The target is the ATP-dependent Clp protease proteolytic subunit from Hyphomicrobiales.

Target sequence: MDELPPYVISGDRGGRVIERVNTALDVADSGRLVRIEGLCASACTVYLALTRVNRVCLGPGAVLAFHQTTDIKTGKTNPKANRIVLSLYPASVQNWIKARGGLTAKLLVMDFAEARKHVRVCP

Starting nanobody binder, numbered sequentially along the chain: QVQLVESGGGSVQAGGSLRLSCAASGSTDDIVIMGWFRQAPGKEREGVAALNLFIDRTYYANSVKGRFTVSLDNAKNTVYLQMNSLKPEDTALYYCAAIENFTPYALSADNYDYWGQGTQVTVSA

Predicted structure:
């Protein structure tokens, strides 16, 4: 099979949300599978948008960590960005987050045992 | 509670150009993606071009790449579709549409919540 190699996330503590969303879309457009095999925190979690196109899966080491976005210059949260980021996730993940107070400064951690209920496990 | 009104349609000879406009009004602050769709008689509605306003990303159907350009005038809440090098195959009713949520499928009509009533484009051989 001549498919491109998977895009592996083994430790990603986040970064700039807009850049990461664009990276995720570029990876999906290339036809590569995103494999989350370790920590995927903050902006990294936008890769869960790829569930809708069946381009993301979890390895046994996967840990998903969610919190609100913040403006780098001011340190303040952006409600519109938080709403958009939350909307990127599968519905079941959105509900799990909402049940725990939504996207806030508090880090919400989903270990592999929980995460596999929402996102398929890698083949 | 978002209203979309298209304008700028008309008749043109092959090789010509048209610019479509889509004015958005109402509760527009939450719009994430705006798109252009078209439907020719006897055919299914198809995505033509779209703009994701949150990440500033454009999408084009392969049949229009290099010929059509989607753009936004934020001050006027207006999205444009510049259509150049028009072909008879571009003849269709063109619709503007909008979504308040993100989707990687920006050219899929099923994801869109708000629709305009359409503007006719007719391209003569």
């Amino acid at each position: 099979m001549d498919e491109l190699p998977p895009y592996v996330i083994s430790g990603d503590r986040g970064g700039r949300v807009i850049e990461r969303v664009n990276t995720a879309l570029d990876v999906a457009d290339s036809g590569r599978l995103v494999r989350i095999e370790g920590l995927c925190a903050s902006a990294c979690t936008v890769y869960l948008a790829l569930t809708r196109v069946n381009r993301v899966c979890l390895g046994p080491g996967a840990v998903l960590a969610f919190h609100q976005t913040t403006d780098i210059k001011t340190g303040k949260t952006n409600p519109k960005a938080n709403r958009i980021v939350l909307s990127l996730y599968p519905a079941s993940v959105q509900n799990w987050i909402k049940a725990r107070g939504g996207l806030t400064a508090k880090l919400l951690v989903m270990d592999f045992a929980e995460a596999r209920k929402h996102v398929r496990v890698c083949p | 509670q978002v209203q979309l009104v298209e304008s700028g349609g008309g008749s043109v000879q092959a090789g010509g150009s048209l610019r479509l406009s889509c004015a958005a009004s109402g509760s527009t602050d939450d719009i994430v993606i705006m798109g252009w769709f078209r439907q020719a008689p006897g055919k299914e509605r198809e995505g033509v071009a779209a703009l994701n306003l949150f990440i500033d990303r454009t999408y084009y159907a392969n049949s229009v790449k290099g010929r059509f350009t989607v753009s936004l005038d934020n001050a006027k809440n207006t999205v444009y579709l510049q259509m150049n090098s028009l072909k008879p195959e571009d003849t269709a009713l063109y619709y503007c549409a909008a979504i308040e949520n993100f989707t990687p499928y920006a050219l899929s009509a099923d994801n869109y919540d708000y629709w305009g009533q359409g503007t006719q484009v007719t391209v003569s051989a």

All structures and binding outcomes here are predictions from computer-modelled interfaces, not measurements.

## Round 1

How does V32→I + F54→Y + N101→L + P104→I alter the way the binder recognises the target?

Prediction: Recognition worsens greatly. In the parent, here the starting design, V32 and F54 share target I84, F54 also covers target V17 and A81, N101 grazes target R83 and S87, and P104 rests on target R52 and V53. The variant has no reliable pose, and no single mutation can be blamed.

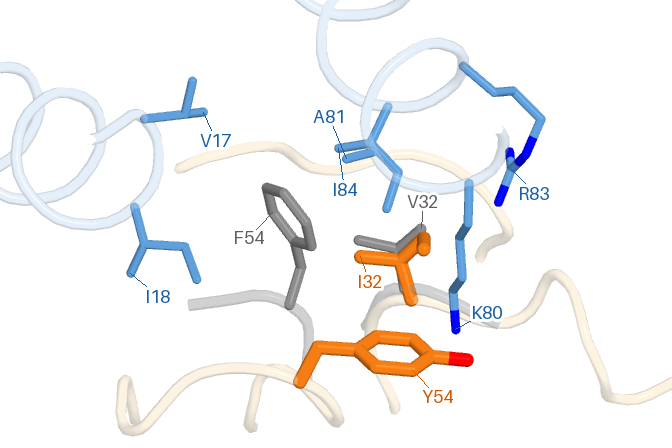
F54→Y and V32→I overlaid on the parent's pose near target V17, A81 and I84, with old side chains gray, new ones orange and target residues blue. Here and below, any dashes link polar atoms that lie close in one sampled model; the description keeps to bonds found in a majority of the models.

## Round 2

Would you expect D30→Y + P104→Q to destabilise the complex?

Prediction: Yes, it is likely destabilised severely. Tyrosine cannot keep the salt bridge from CDR1's D30 to target R83, and glutamine puts a polar group where P104 meets target V53. Either might explain the uncertain placement.

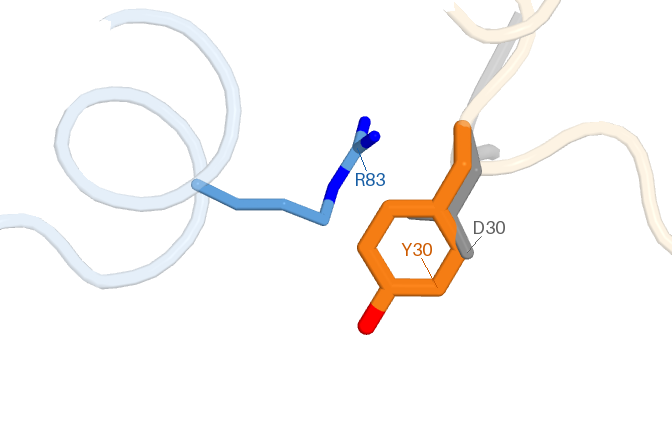
D30→Y beside target R83, overlaid on the parent's pose.

## Round 3

What is the binding consequence of D29→Q + F54→Y + R57→Q + Y59→N?

Prediction: Greatly reduced binding, with no dependable pose. In CDR2, R57 forms salt bridges with target D26 and D29, which neutral glutamine cannot replace. That is a plausible cause, though F54's nonpolar contact also changes. Binder D29 bonds to target K80 through its backbone, and Y59 only brushes target L25.

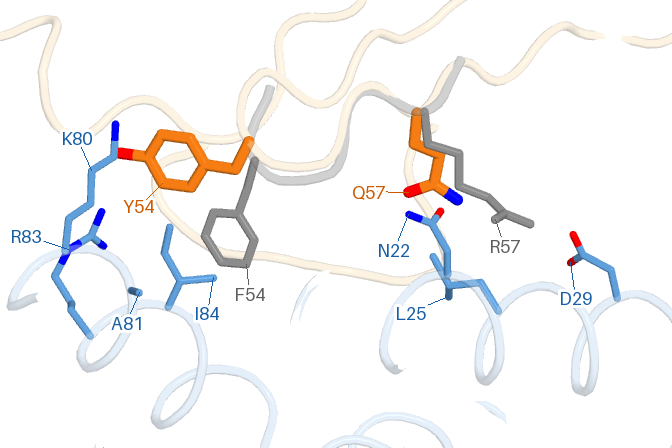
F54→Y and R57→Q near target I84, N22 and D29, overlaid on the parent's pose.

## Round 4

After D29→W + D30→R + F54→L + Y105→D, does the binder attach better?

Prediction: No, it attaches far less well. Arginine replaces the partner of target R83 with a like charge, leucine shrinks F54's contact surface, and aspartate puts charge where Y105 leans on target V53. Any could contribute to the unsettled pose.

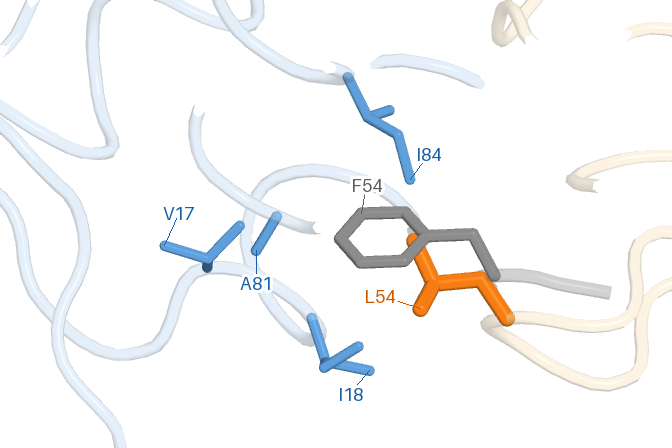
F54→L among target V17, I18, A81 and I84.

## Round 5

Does F54→V + I55→Q + R57→Y + F102→S give a stronger binder, a weaker binder or no change?

Prediction: A much weaker binder, without a clear pose. The parent's I55 lies against target I18, V21 and N22, and F102 against target V21, L25 and L88. Shrinking both phenylalanines and making position 55 polar probably strips away hydrophobic contact, while R57's salt bridges go too.

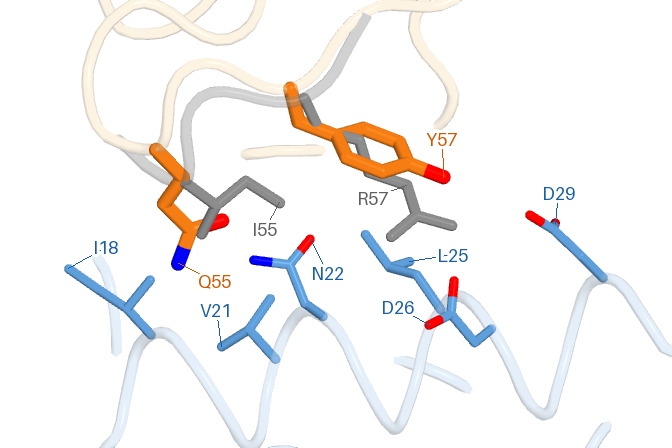
I55→Q and R57→Y near target I18, N22, D26 and D29, overlaid on the parent's pose.

## Round 6

How does N101→F + Y105→L alter recognition?

Prediction: Recognition worsens sharply, and placement becomes uncertain. In CDR3, a bulky ring may fit poorly beside target R83 and S87, or leucine may cover target V53 less well than tyrosine.

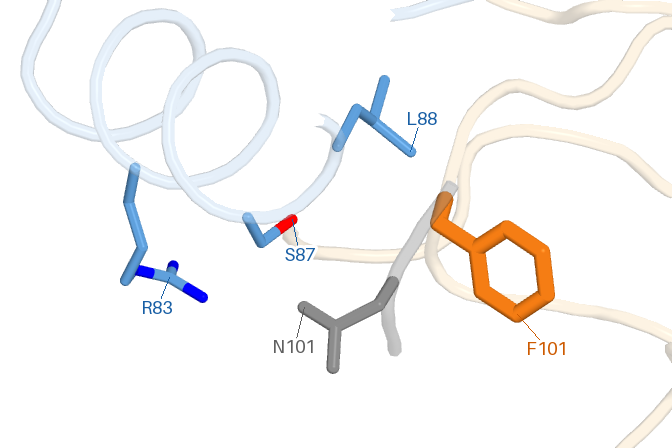
N101→F near target R83, S87 and L88.

## Round 7

Would you expect V32→D + N101→Y to destabilise the complex?

Prediction: Yes, it is likely destabilised. Aspartate brings charge to V32's nonpolar contact with target I84, and tyrosine adds bulk near target R83. Without a trustworthy pose, the cause stays open.

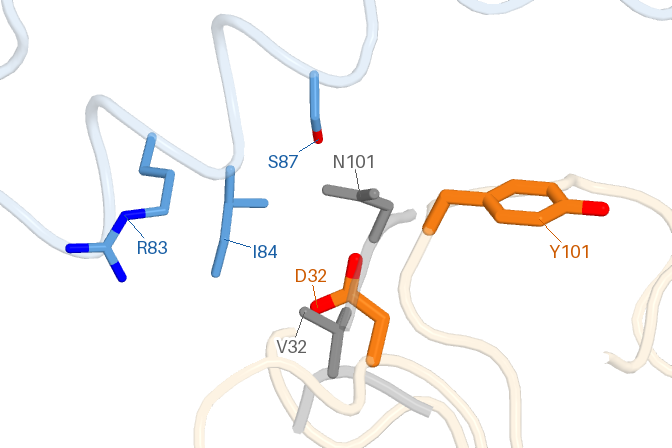
V32→D and N101→Y near target R83, I84 and S87.

## Round 8

What is the binding consequence of P104→I?

Prediction: Enhanced binding. Proline touches target R52 and V53, whereas isoleucine reaches target L25, a leucine that plausibly suits its branched, nonpolar side chain. Binder F102 shifts from target L25 to I84, binder I31 gains a backbone hydrogen bond to target K80, and binder D30 stops nestling against target R83. This becomes the parent. Since P104→I helps alone, round 1's loss probably involves its companions.

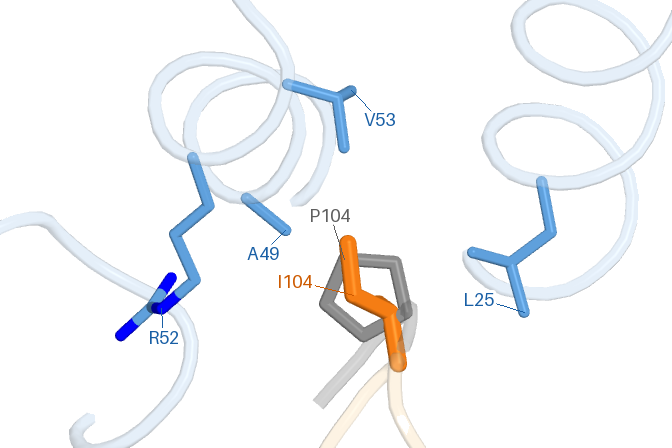
P104→I among target L25, A49, R52 and V53.

## Round 9

After A106→P + N111→K, does the binder attach better?

Prediction: Yes, it attaches better. Neither position holds a lasting target contact before or after, though binder I104 now also touches target R52. Proline might stiffen CDR3, but the contacts cannot assign the credit. Both mutations are carried forward.

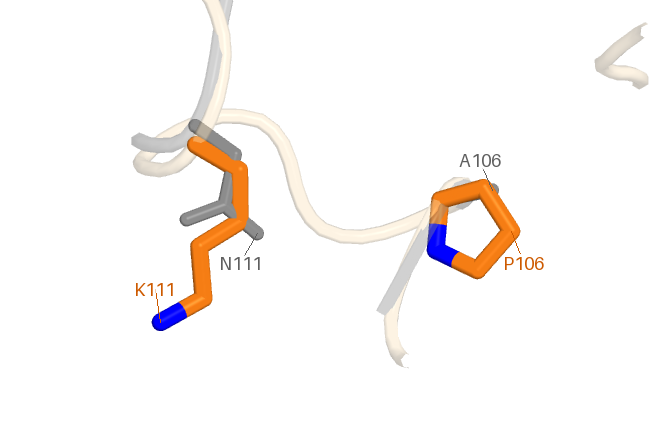
A106→P and N111→K, with no target residue close enough to draw.

## Round 10

Is the D29→L + N101→G + F102→Y + I104→L variant stronger, weaker or unchanged?

Prediction: A much weaker binder, with no convincing pose. In this parent, N101 hydrogen-bonds to target R83, and glycine has no side chain to offer there. Tyrosine adds a hydroxyl where F102 meets nonpolar target V21, I84 and L88, and leucine reshapes I104's fit against target L25, R52 and V53. These effects cannot be separated.

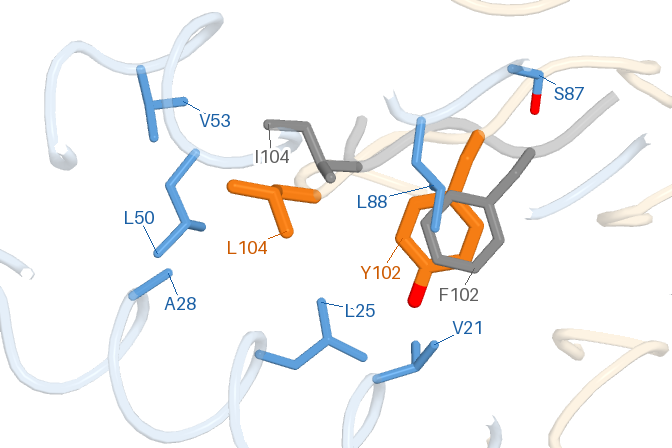
F102→Y and I104→L near target V21, L25, V53 and L88.

## Round 11

How does T28→V + D56→N + Y105→W + D110→E alter recognition?

Prediction: Recognition improves. Y105 touches only target V53, while tryptophan's broader ring spans target R52 as well. The other three positions make no persistent target contact in either design, so W105 is a likely contributor, though untested alone. All four join the parent.

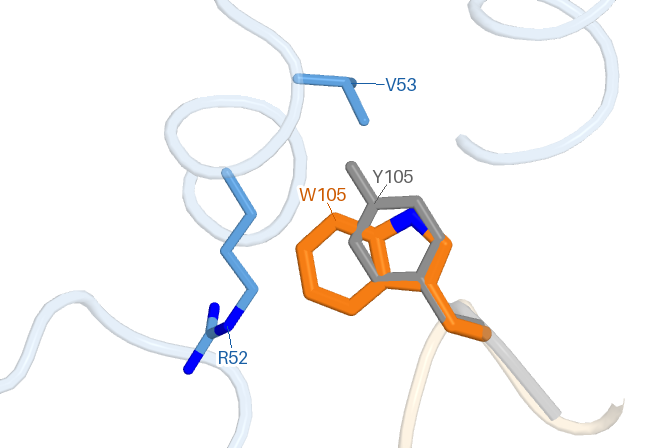
Y105→W beside target R52 and V53.

## Round 12

Would you expect R57→Y + I104→D to destabilise the complex?

Prediction: Yes, it is likely destabilised severely, leaving no reliable pose. Tyrosine gives up the salt bridges to target D26 and D29, and aspartate brings charge to target L25 and V53. Both plausibly clash with the local chemistry.

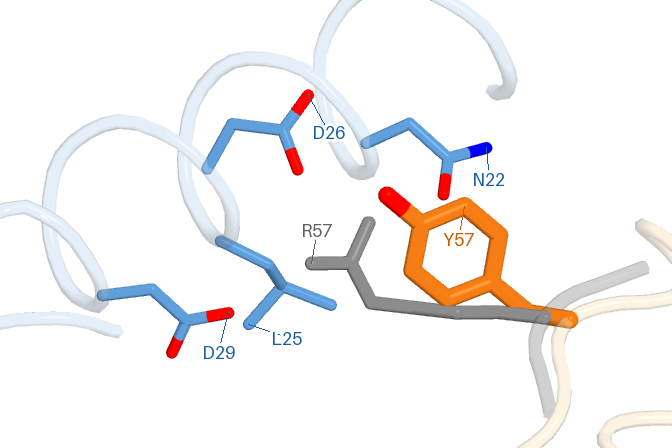
R57→Y near target N22, L25, D26 and D29, overlaid on the parent's pose.

## Round 13

What is the binding consequence of F54→S + I55→L + Y59→V + I104→E?

Prediction: Greatly reduced binding, with uncertain placement. Serine removes the ring covering target V17, A81 and I84, and glutamate places charge by target L25. These look costlier than reshaping I55 or trimming the peripheral Y59, but none is isolated.

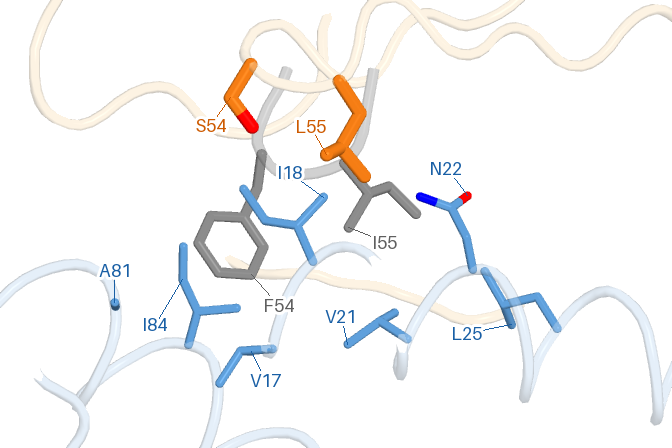
I55→L and F54→S near target V17, I18, V21 and I84, overlaid on the parent's pose.

## Round 14

After F54→W, does the binder attach better?

Prediction: No, about as before. Tryptophan keeps target V17 and I84, gives up A81 and picks up V21 and V85. This hydrophobic patch apparently accepts a larger ring without rewarding it. The parent keeps F54.

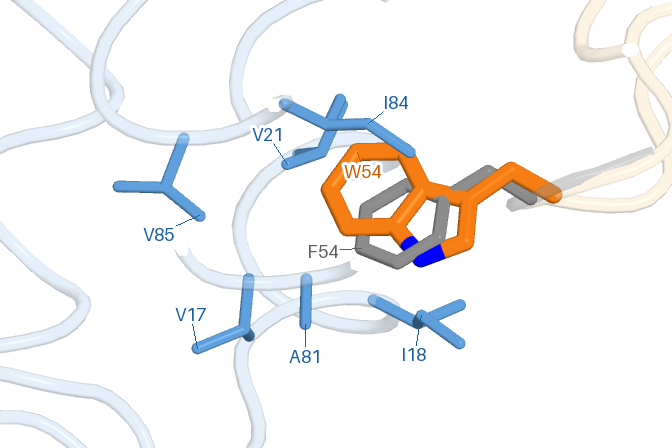
F54→W among target V17, V21, A81, I84 and V85.

## Round 15

Is the F102→E + I104→N variant stronger, weaker or unchanged?

Prediction: A much weaker binder, lacking a settled pose. These two CDR3 residues cover target V21, L25, V53, I84 and L88. Charged or polar replacements are probably costly to bury there.

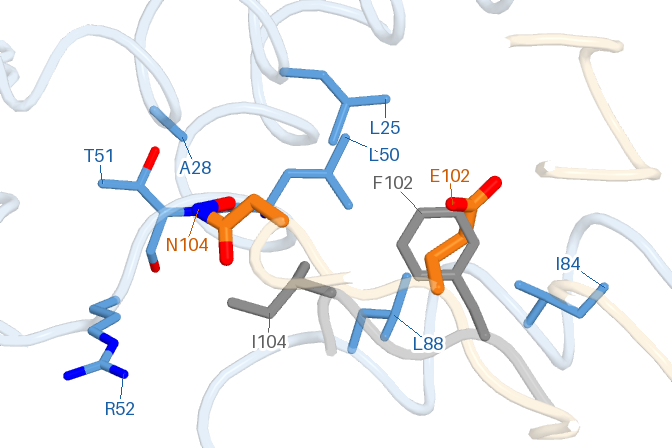
F102→E and I104→N near target L25, R52, I84 and L88.

## Round 16

How does V32→A + F54→A + N101→K + F102→Y alter recognition?

Prediction: Recognition worsens greatly, and no dependable pose emerges. V32, F54 and F102 all converge on target I84, so this patch may lose much of its cover. Lysine also puts positive charge beside target R83, N101's hydrogen-bond partner.

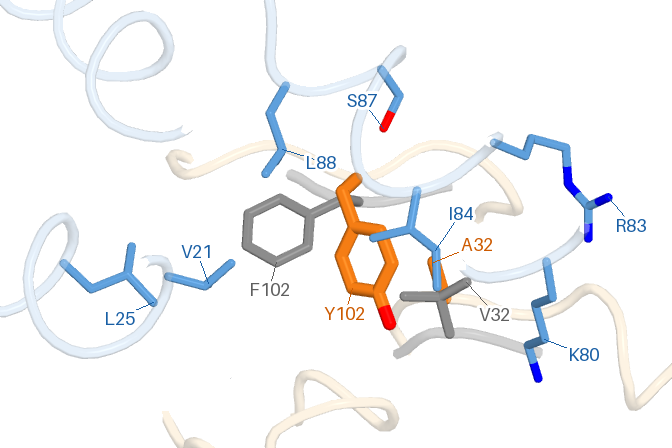
F102→Y and V32→A near target V21, I84 and L88.

## Round 17

Would you expect I31→V + F54→W + I55→V + I104→L to destabilise the complex?

Prediction: Yes, it is likely destabilised. V31 keeps the backbone bond to target K80, and W54 covers target V17, I18, V21 and I84. However, V55 loses both its packing and its backbone hydrogen bond with target N22. L104 keeps only target R52, while binder F102 picks up target L25. As F54→W alone is about neutral, positions 55 and 104 are the likelier causes.

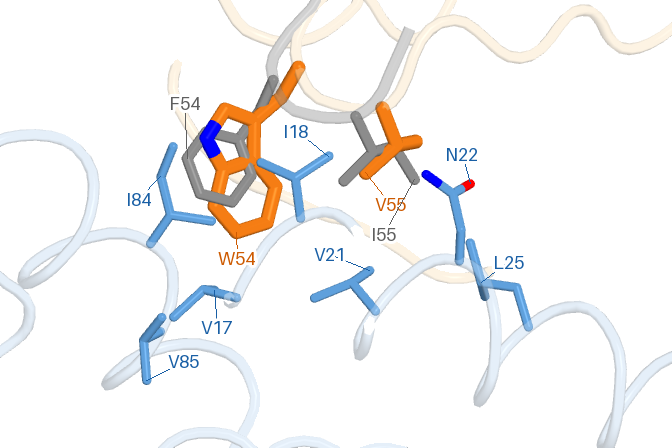
F54→W and I55→V near target V17, I18, V21, N22 and I84.

## What the target wants

The best design is the round 11 variant, predicted to bind far better than the start, with a confidently modelled interface. It carries T28→V + D56→N + P104→I + Y105→W + A106→P + D110→E + N111→K.

Final sequence: QVQLVESGGGSVQAGGSLRLSCAASGSVDDIVIMGWFRQAPGKEREGVAALNLFINRTYYANSVKGRFTVSLDNAKNTVYLQMNSLKPEDTALYYCAAIENFTIWPLSAEKYDYWGQGTQVTVSA

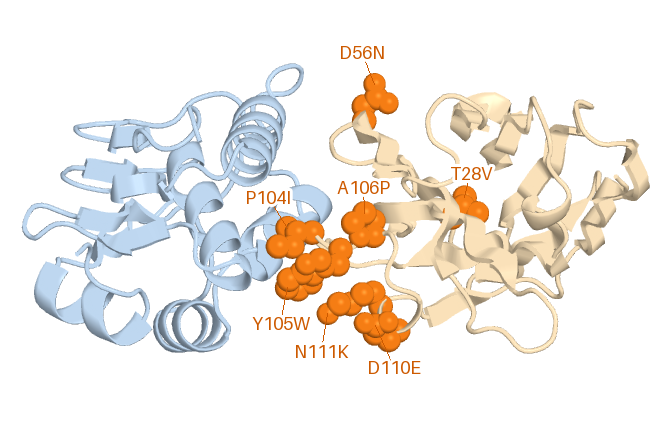
The final complex, with the target pale blue, the binder pale orange and side chains that differ from the start as orange spheres.

The predictions favor hydrophobic cover for the target's helical face: binder V32 on target I84, phenylalanine or tryptophan at binder 54 over target V17 and I84, binder I55 on target I18 and V21, and binder F102 on target V21, I84 and L88. Isoleucine at binder 104, reaching target L25, is the only gain shown in isolation. Beside it, the best design lays binder W105 across target R52 and V53.

Around this core, the predictions favor keeping binder R57 opposite target N22, D26 and D29, and the small, polar binder N101 by target R83. Backbone hydrogen bonds from binder D29 and I31 to target K80, binder I55 to target N22 and binder E100 to target R83 complete the interface.

They disfavor charged or strongly polar residues at the hydrophobic positions, smaller side chains at binder 54 or 55, bulk at 101 and losing the charge at 57. These warnings come from combined mutations, so each is an inference.